# A nanobody against a Phytoplasma integrase domain

An exposed protein surface that mixes acidic side chains with small hydrophobic patches poses a chemical problem: a binder has to cover the nonpolar parts while replacing the water it strips from the charges. This site, on an integrase catalytic domain-containing protein from Phytoplasma, was such a surface. All structures and binding effects were predicted from modelled interfaces, and none was measured.

Target sequence: MQYYTEEMILNRQFLNLAKNMKATRPHQILCGGITEVYYQDKVLYVSVVLDTYSRKILAYYVSDYEGAPLIIDTIDKLNVFENDCIFHSYLKFPYYKLDVEEILETKNLIQSFEDRQGIQKGKSSPCTYLTSFFSSFKCECIYYGIPNPRTISKKVMIEAICKYMSYYNLERMHSSLNYATPDAFEKNILKS

Starting nanobody: QVQLQESGGGLVQAGSSLRLACAATGSDFEKRRNGWYRQAPGKQRGMVAIILSDGQTFYADSVKGRFTISRDNAKNTVYLQMNSLKPEDTATYYCHANERDLSSGSLTVYRYWGQGTQVTVSS

Predicted starting complex, target first:
């Protein structure tokens, strides 16, 4: 189902803690998302956690399963954050599951959801950082990086995704970061 | 070990006010993130109001403007001031705390829940 039901909205309150906020340091506002990658007649799910300040991918997981287990396996890769840290996502499966809320709490993450109507015109949102990442990922890793998607093995596809994540954090320069890589940008801020 | 004790619930008429209190035991109260959650029969527990360790506050849209969360570090107590109560606010209200252990050199997060206090708003 593309959308959550009205019953879910009425039965449990979900908050947008990132409304009208912009991160001013690393590890303050994170965004989570899942994208699908197709190979042969099959699908892989790529779950990521992106720091909206540095644009760094702090954690990712690639699996052939979805649901709360995929998010749990992703969040497990994070260290516990010293300060309260907002974890923002769209209000959709599987992020609204209670198991996800529980694992986030163990990392000192506070769950936040984008408004039901989506991003309003002229408003900023942490989700736009993730949309930008997925666009670059699909273009650079998948469209230009995988010449044979109908014959590539699962193992080779996962290896390509993992190599892209490393390249993105350590080698890909961003004009919005004054032409630093996400990793270098984060390290310079945390060092000062 | 932290223990949370809620108080201040009751039966009131619509339009009334109530003030919930959540008394906490333990050190480092100001390092905690605190919240109030509520659960009506047949529904899942939902977030009502949060106060972060740095004092920032957030509210569910359904209570914004009517409810205020606050913290008194001297009394180790978190409050929820509930004004202009509606029948839809009827629920068991739970206090929540998220505490970080900094004493061991490793960062561990502990989570605590109170036993709950009933708020019933009649029309």
């Amino acid at each position: 189902m593309q959308y959550y039901t009205e019953e879910m909205i009425l039965n449990r309150q979900f908050l947008n803690l990132a409304k009208n906020m912009k991160a001013t340091r690393p590890h303050q506002i994170l965004c989570g998302g899942i994208t699908e990658v197709y190979y042969q007649d099959k699908v892989l799910y790529v779950s990521v956690v992106l720091d909206t300040y540095s644009r760094k991918i702090l954690a990712y997981y690639v699996s052939d399963y979805e649901g709360a287990p995929l998010i749990i396996d992703t969040i497990d890769k994070l260290n516990v954050f010293e300060n309260d840290c907002i974890f923002h996502s769209y209000l959709k499966f599987p992020y609204y599951k209670l198991d996800v809320e529980e694992i986030l709490e163990t990392k000192n993450l506070i769950q936040s959801f984008e408004d039901r109507q989506g991003i309003q015109k002229g408003k900023s949102s942490p989700c736009t950082y993730l949309t930008s990442f997925f666009s670059s990922f699909k273009c650079e890793c998948i469209y230009y990086g995988i010449p044979n998607p109908r014959t590539i093995s699962k193992k080779v596809m996962i290896e390509a995704i993992c190599k892209y994540m490393s390249y993105y954090n350590l080698e890909r320069m961003h004009s919005s970061l004054n032409y630093a890589t996400p990793d270098a940008f984060e390290k310079n801020i945390l060092k000062s | 070990q932290v223990q949370l004790q809620e108080s201040g619930g009751g039966l009131v008429q619509a339009g009334s006010s109530l003030r919930l209190a959540c008394a906490a035991t333990g050190s480092d109260f100001e390092k905690r993130r605190n919240g109030w959650y509520r659960q009506a029969p047949g529904k899942q527990r939902g977030m009502v109001a949060i106060i972060l360790s740095d004092g920032q506050t957030f509210y569910a849209d359904s209570v914004k403007g009517r409810f205020t969360i606050s913290r008194d570090n001297a009394k180790n107590t978190v409050y929820l001031q509930m004004n202009s109560l509606k029948p839809e606010d009827t629920a068991t209200y739970y206090c929540h705390a998220n505490e970080r252990d900094l004493s061991s050199g490793s960062l561990t997060v502990y989570r605590y829940w109170g036993q709950g206090t009933q708020v019933t708003v009649s029309s």

Numbering runs sequentially along each chain rather than following an antibody scheme. Every mutation was made in the binder, and each mutant was compared with the baseline, the best design up to that point.

## R100W

Arg100, in the binder's CDR3, hydrogen-bonded to the backbone of target Glu82 and packed against target Asn108. Bearing R100W, the binder was predicted to bind far less strongly. No reliable pose emerged, perhaps because the broad, rigid indole could not follow the path of a flexible chain.

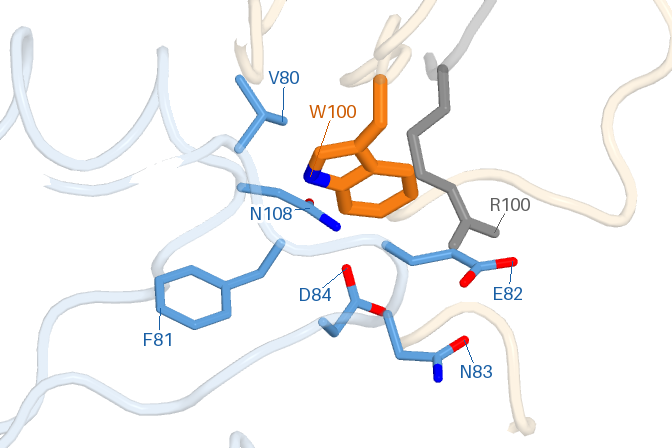
R100W overlaid on the baseline pose near target Glu82 and Asn108, with the old side chain gray, the new one orange and target residues blue. Here and below, any dashes link polar atoms that lie close in one sampled model; only those that persist from model to model count as bonds in the text.

## R100P

Proline was next to replace Arg100 and its contacts with target Glu82 and Asn108. Introducing it lowered the predicted affinity. The model could not place this mutant with confidence; proline may have lacked reach or constrained the loop's backbone.

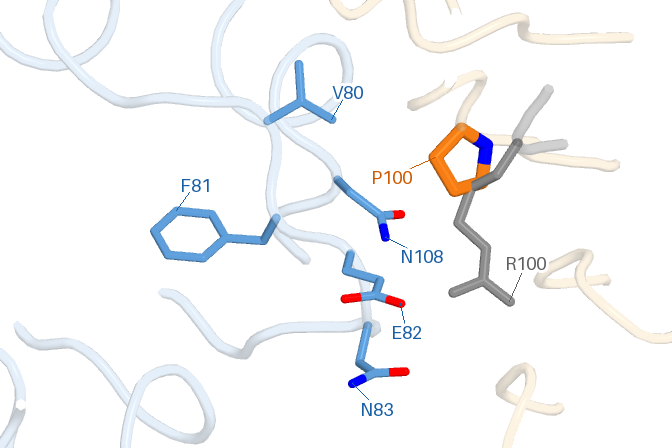
R100P beside target Glu82 and Asn108.

## L52R

Leu52, in CDR2, lay against target Asp84 and Ile110. With arginine present, the modelled hold loosened sharply. The binding geometry became uncertain. Despite the nearby acid, a long, charged side chain probably made a poor partner for the target's isoleucine.

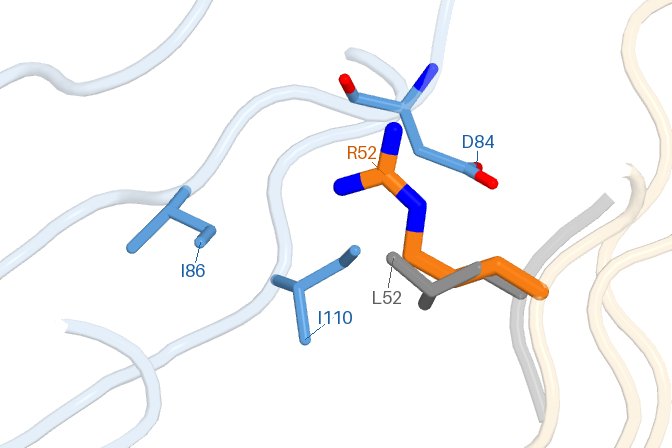
L52R overlaid on the baseline pose near target Asp84 and Ile110.

## Q56E

Gln56, also in CDR2, only grazed target Met21. Set against the baseline, Q56E was far inferior in predicted binding. It gave no dependable pose. So faint a contact did not explain the loss, though added negative charge may have been unwelcome near an acidic site.

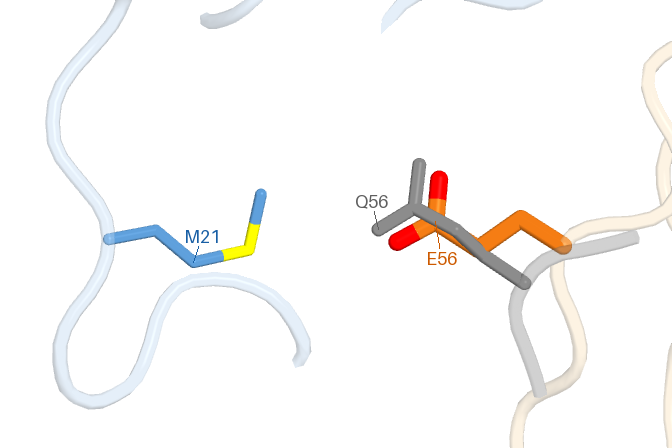
Q56E near target Met21.

## V109L

Val109, in CDR3, rested on target Thr106 and Asn108. Bearing leucine here, the binder was expected to bind much more weakly. Its placement was unresolved. Both residues are hydrophobic, so the extra length or different branching was the likely problem.

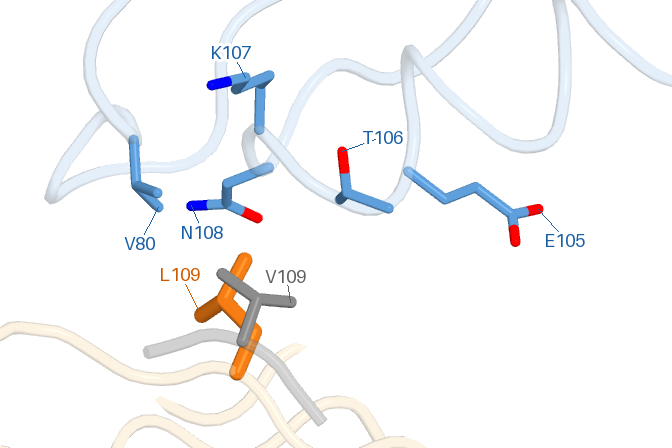
V109L beside target Thr106 and Asn108.

## L52Y

This mutation put tyrosine where Leu52 met target Asp84 and Ile110. It greatly lowered the computed affinity. No convincing complex formed in the model, suggesting that a space suited to leucine could not take an aromatic ring.

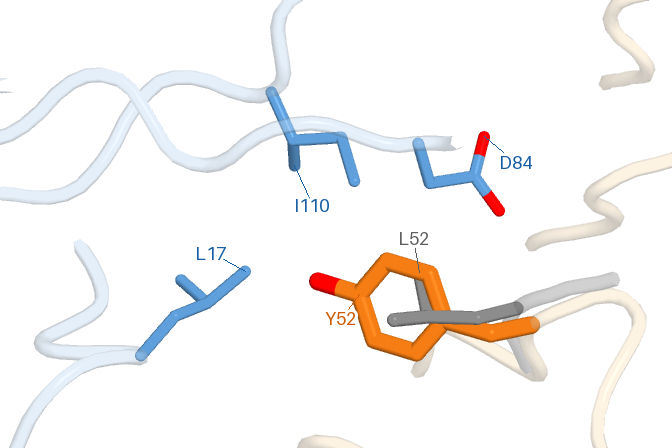
L52Y overlaid on the baseline pose near target Asp84 and Ile110.

## R100N

Asparagine replaced Arg100, the partner of target Glu82 and Asn108. With this mutation, the predicted grip loosened. The pose was doubtful. Asparagine can donate hydrogen bonds, but it may have been too short to make this one and too polar to compensate by packing.

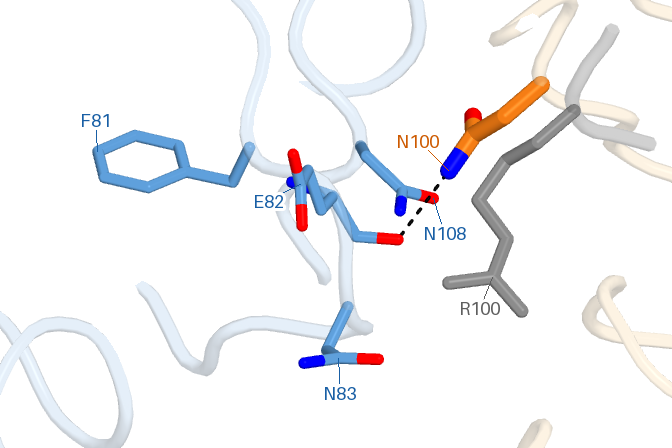
R100N beside target Glu82 and Asn108.

## R100L

Leucine then took the place of Arg100, which had bonded to the backbone of target Glu82. Predicted binding was about the same as the baseline's, and the mutation was not kept. Leu100 packed against Glu82 without the hydrogen bond. Across these substitutions, the position appeared to need a reasonably long aliphatic segment more than a charge.

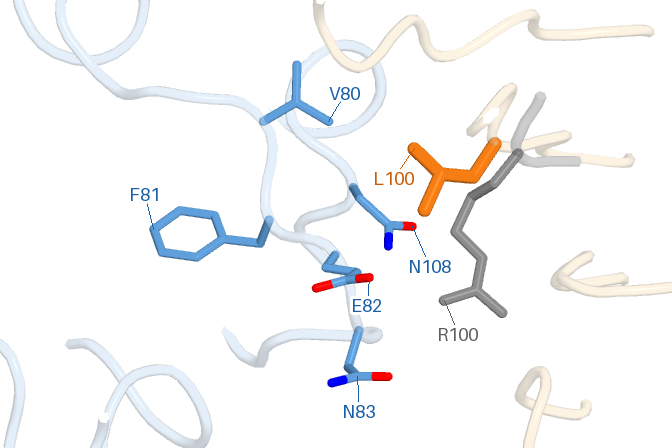
R100L beside target Glu82 and Asn108.

## N98S

Asn98, in CDR3, hydrogen-bonded to target Glu105. Bearing N98S, the binder was predicted to bind far less tightly. No trustworthy pose remained. Serine's hydroxyl sits closer to the backbone than asparagine's amide and probably fell short of the carboxylate.

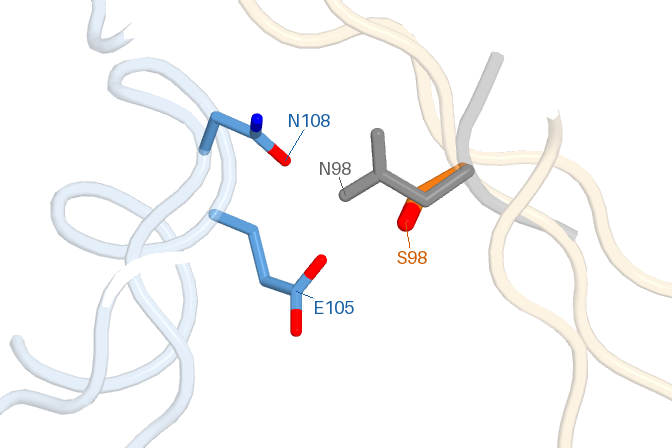
N98S overlaid on the baseline pose near target Glu105 and Asn108.

## L102K

Leu102, in CDR3, made no consistent contact with the target. Introducing lysine raised the predicted affinity, and this mutant became the baseline. Lys102 formed a salt bridge with target Glu82. The gain plausibly came from pairing with an accessible acid without giving up an existing contact.

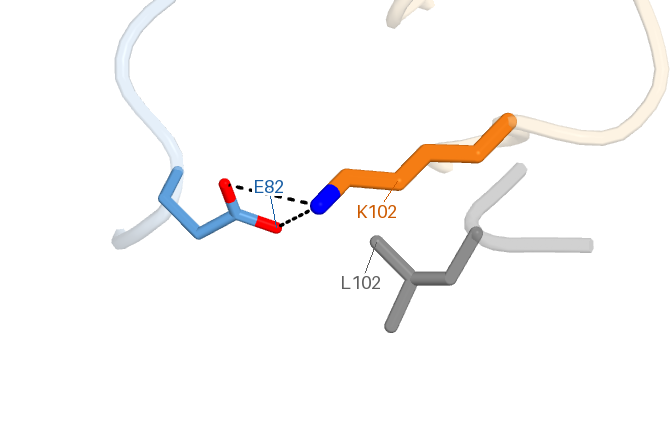
L102K near target Glu82.

## S53P and R111N

Ser53, in CDR2, hydrogen-bonded to target Asp84 through both backbone and side chain. Arg111, in CDR3, packed on target Glu105 and bonded to the backbone of target Glu102. With S53P and R111N together, the modelled hold loosened greatly. The complex could not be reliably placed. Proline lacks a backbone NH and asparagine lacks arginine's reach, so either could have been responsible.

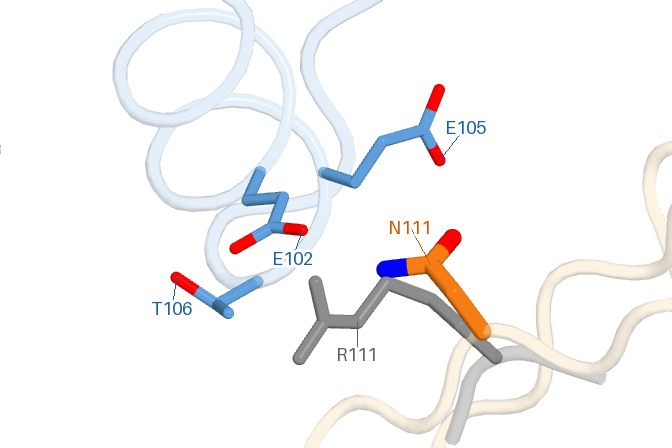
R111N overlaid on the baseline pose near target Glu102 and Glu105.

## L107R

Leu107, in CDR3, sat against target Val80 and Glu82. Compared with the baseline, L107R was far inferior in computed binding. It had no well-defined pose. Losing hydrophobic contact with the valine probably cost more than a charge near the glutamate could repay.

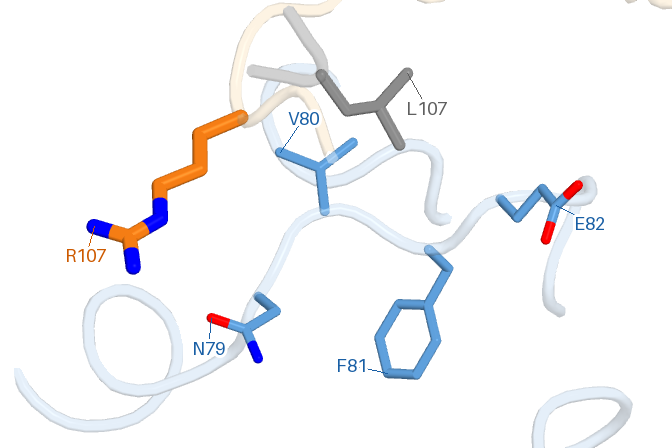
L107R beside target Val80 and Glu82.

## L52I

This mutation swapped Leu52, still against target Asp84 and Ile110, for its isomer. Bearing isoleucine, the binder was predicted to bind less strongly. Ile52 kept the Asp84 contact but lost Ile110, which binder Ile50 now touched. Other contacts appeared, while hydrogen bonds from binder Arg33 to target Asn108 and binder Ser62 to target Gln13 disappeared. Moving the branch point seemed enough to shift the interface.

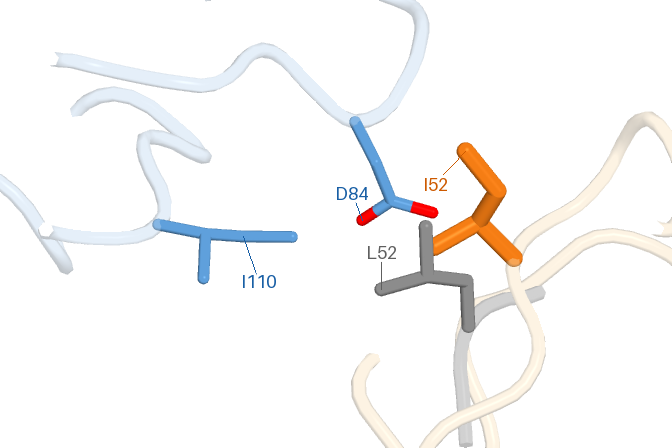
L52I beside target Asp84 and Ile110.

## N98E

Glutamate replaced Asn98, the hydrogen-bond partner of target Glu105. Introducing it sharply lowered the expected affinity. The model found no secure arrangement, presumably because a donor had given way to a carboxylate that repelled the target's own.

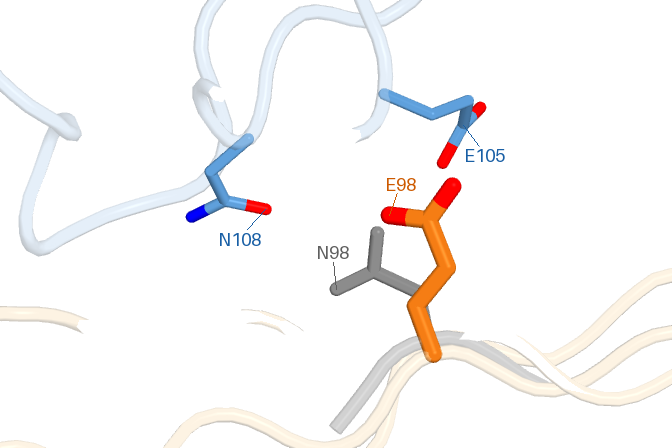
N98E overlaid on the baseline pose near target Glu105 and Asn108.

## R33K

Arg33, in CDR1, formed salt bridges with target Asp84 and Glu105, hydrogen-bonded to target Asn108, and packed against target Asp84 and Ile110. With lysine there, the predicted hold was far looser. The pose became unreliable. Charge was preserved, so the likely loss was the flat guanidinium group, which can engage several partners at once.

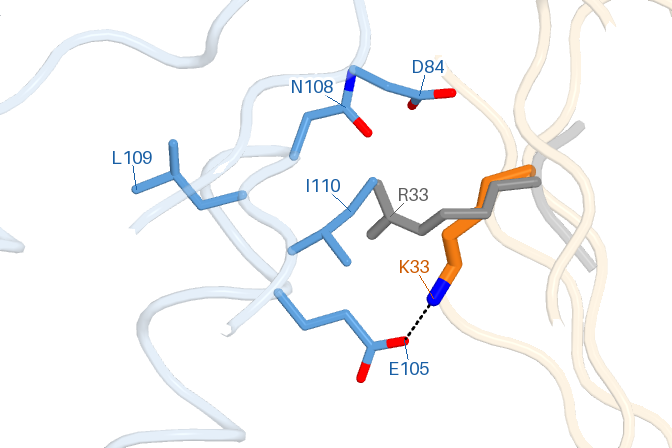
R33K among target Asp84, Glu105, Asn108 and Ile110.

## L52V and Y59R

These CDR2 mutations replaced Leu52, against target Asp84 and Ile110, and Tyr59, which merely brushed target Leu15. The double mutant was far inferior to the baseline in predicted binding. No credible pose was obtained. A valine too short to reach Ile110 would fit the isoleucine result, but Y59R could also have contributed.

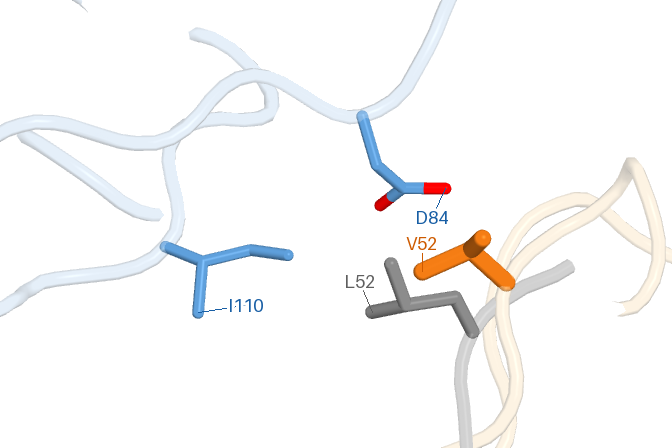
L52V beside target Asp84 and Ile110.

## Y59D and S106R

Tyr59 had only marginal contact with target Leu15, and Ser106, in CDR3, had no stable target partner. Bearing Y59D and S106R, the binder was predicted to bind more strongly, and both entered the baseline. Neither new residue gained a contact, although binder Arg100 now also packed on target Glu82. The contacts left the gain largely unexplained, and neither mutation could be credited alone.

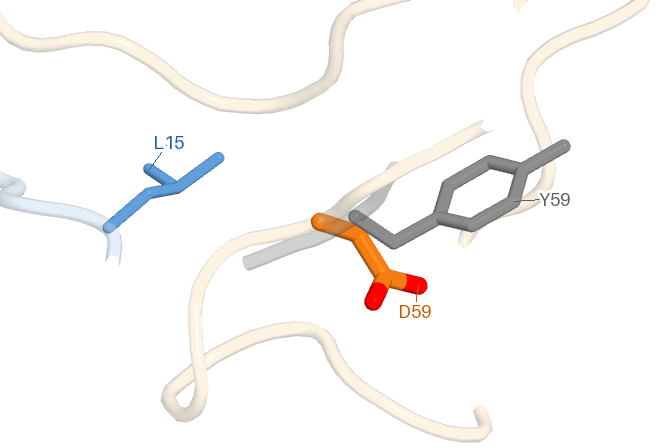
Y59D near target Leu15.

## S53V

Ser53 held target Asp84 through backbone and side-chain hydrogen bonds. Introducing valine raised the predicted affinity, and the mutation was kept. Val53 retained the backbone bond and packed against Asp84, while binder Ile50 lost contact with target Leu17. Packing apparently more than repaid the loss of the hydroxyl. Unlike the proline tried earlier alongside R111N, valine left the backbone NH available.

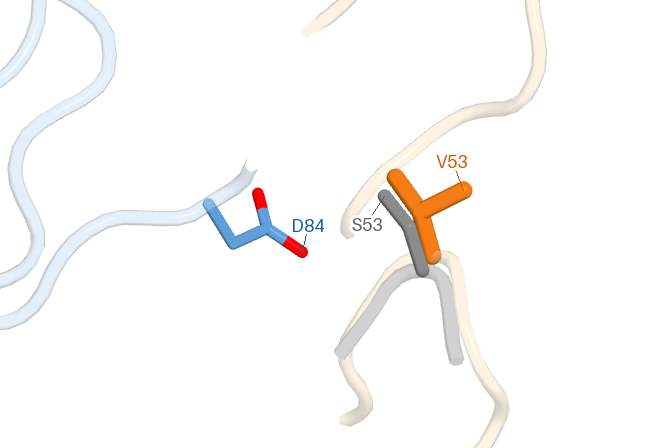
S53V beside target Asp84.

## The final design

The best design carried S53V, Y59D, L102K and S106R. Its predicted binding was far stronger than the starting nanobody's, and its interface was modelled with confidence.

Final nanobody: QVQLQESGGGLVQAGSSLRLACAATGSDFEKRRNGWYRQAPGKQRGMVAIILVDGQTFDADSVKGRFTISRDNAKNTVYLQMNSLKPEDTATYYCHANERDKSSGRLTVYRYWGQGTQVTVSS

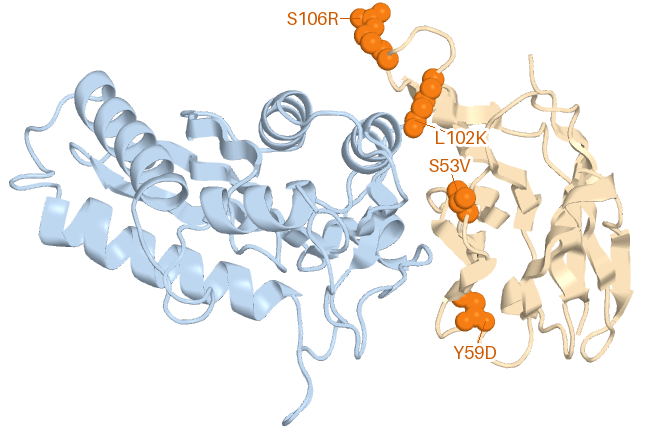
The final complex, with the target pale blue, the binder pale orange and the side chains that differ from the start as orange spheres.

## What this target wants from a binder

The predictions favored precisely placed partners for the target's acids. On the binder, that meant Arg33 spanning target Asp84 and Glu105, Asn98 donating to target Glu105, and Lys102 pairing with target Glu82. Binder position 53 did best with valine, which combined packing with a backbone bond to target Asp84. Position 100 accepted arginine or leucine, but not tryptophan, proline or asparagine.

They also favored closely fitted aliphatic side chains: binder Leu52 on target Ile110, binder Leu107 on target Val80, and binder Val109 on target Thr106 and Asn108. Binder Phe58 covered target Leu17 and Met21, and the framework contacted the target around Arg12, Gln13 and Leu15, though those binder residues were never varied.

The models argued against acids at binder positions 56 and 98, and against trading Leu52 or Leu107 for arginine simply because an acid lay nearby. Even conservative swaps at 33, 52 and 109 were predicted to weaken binding. The favored changes left those core contacts intact and used positions that had been idle or could keep their backbone bond.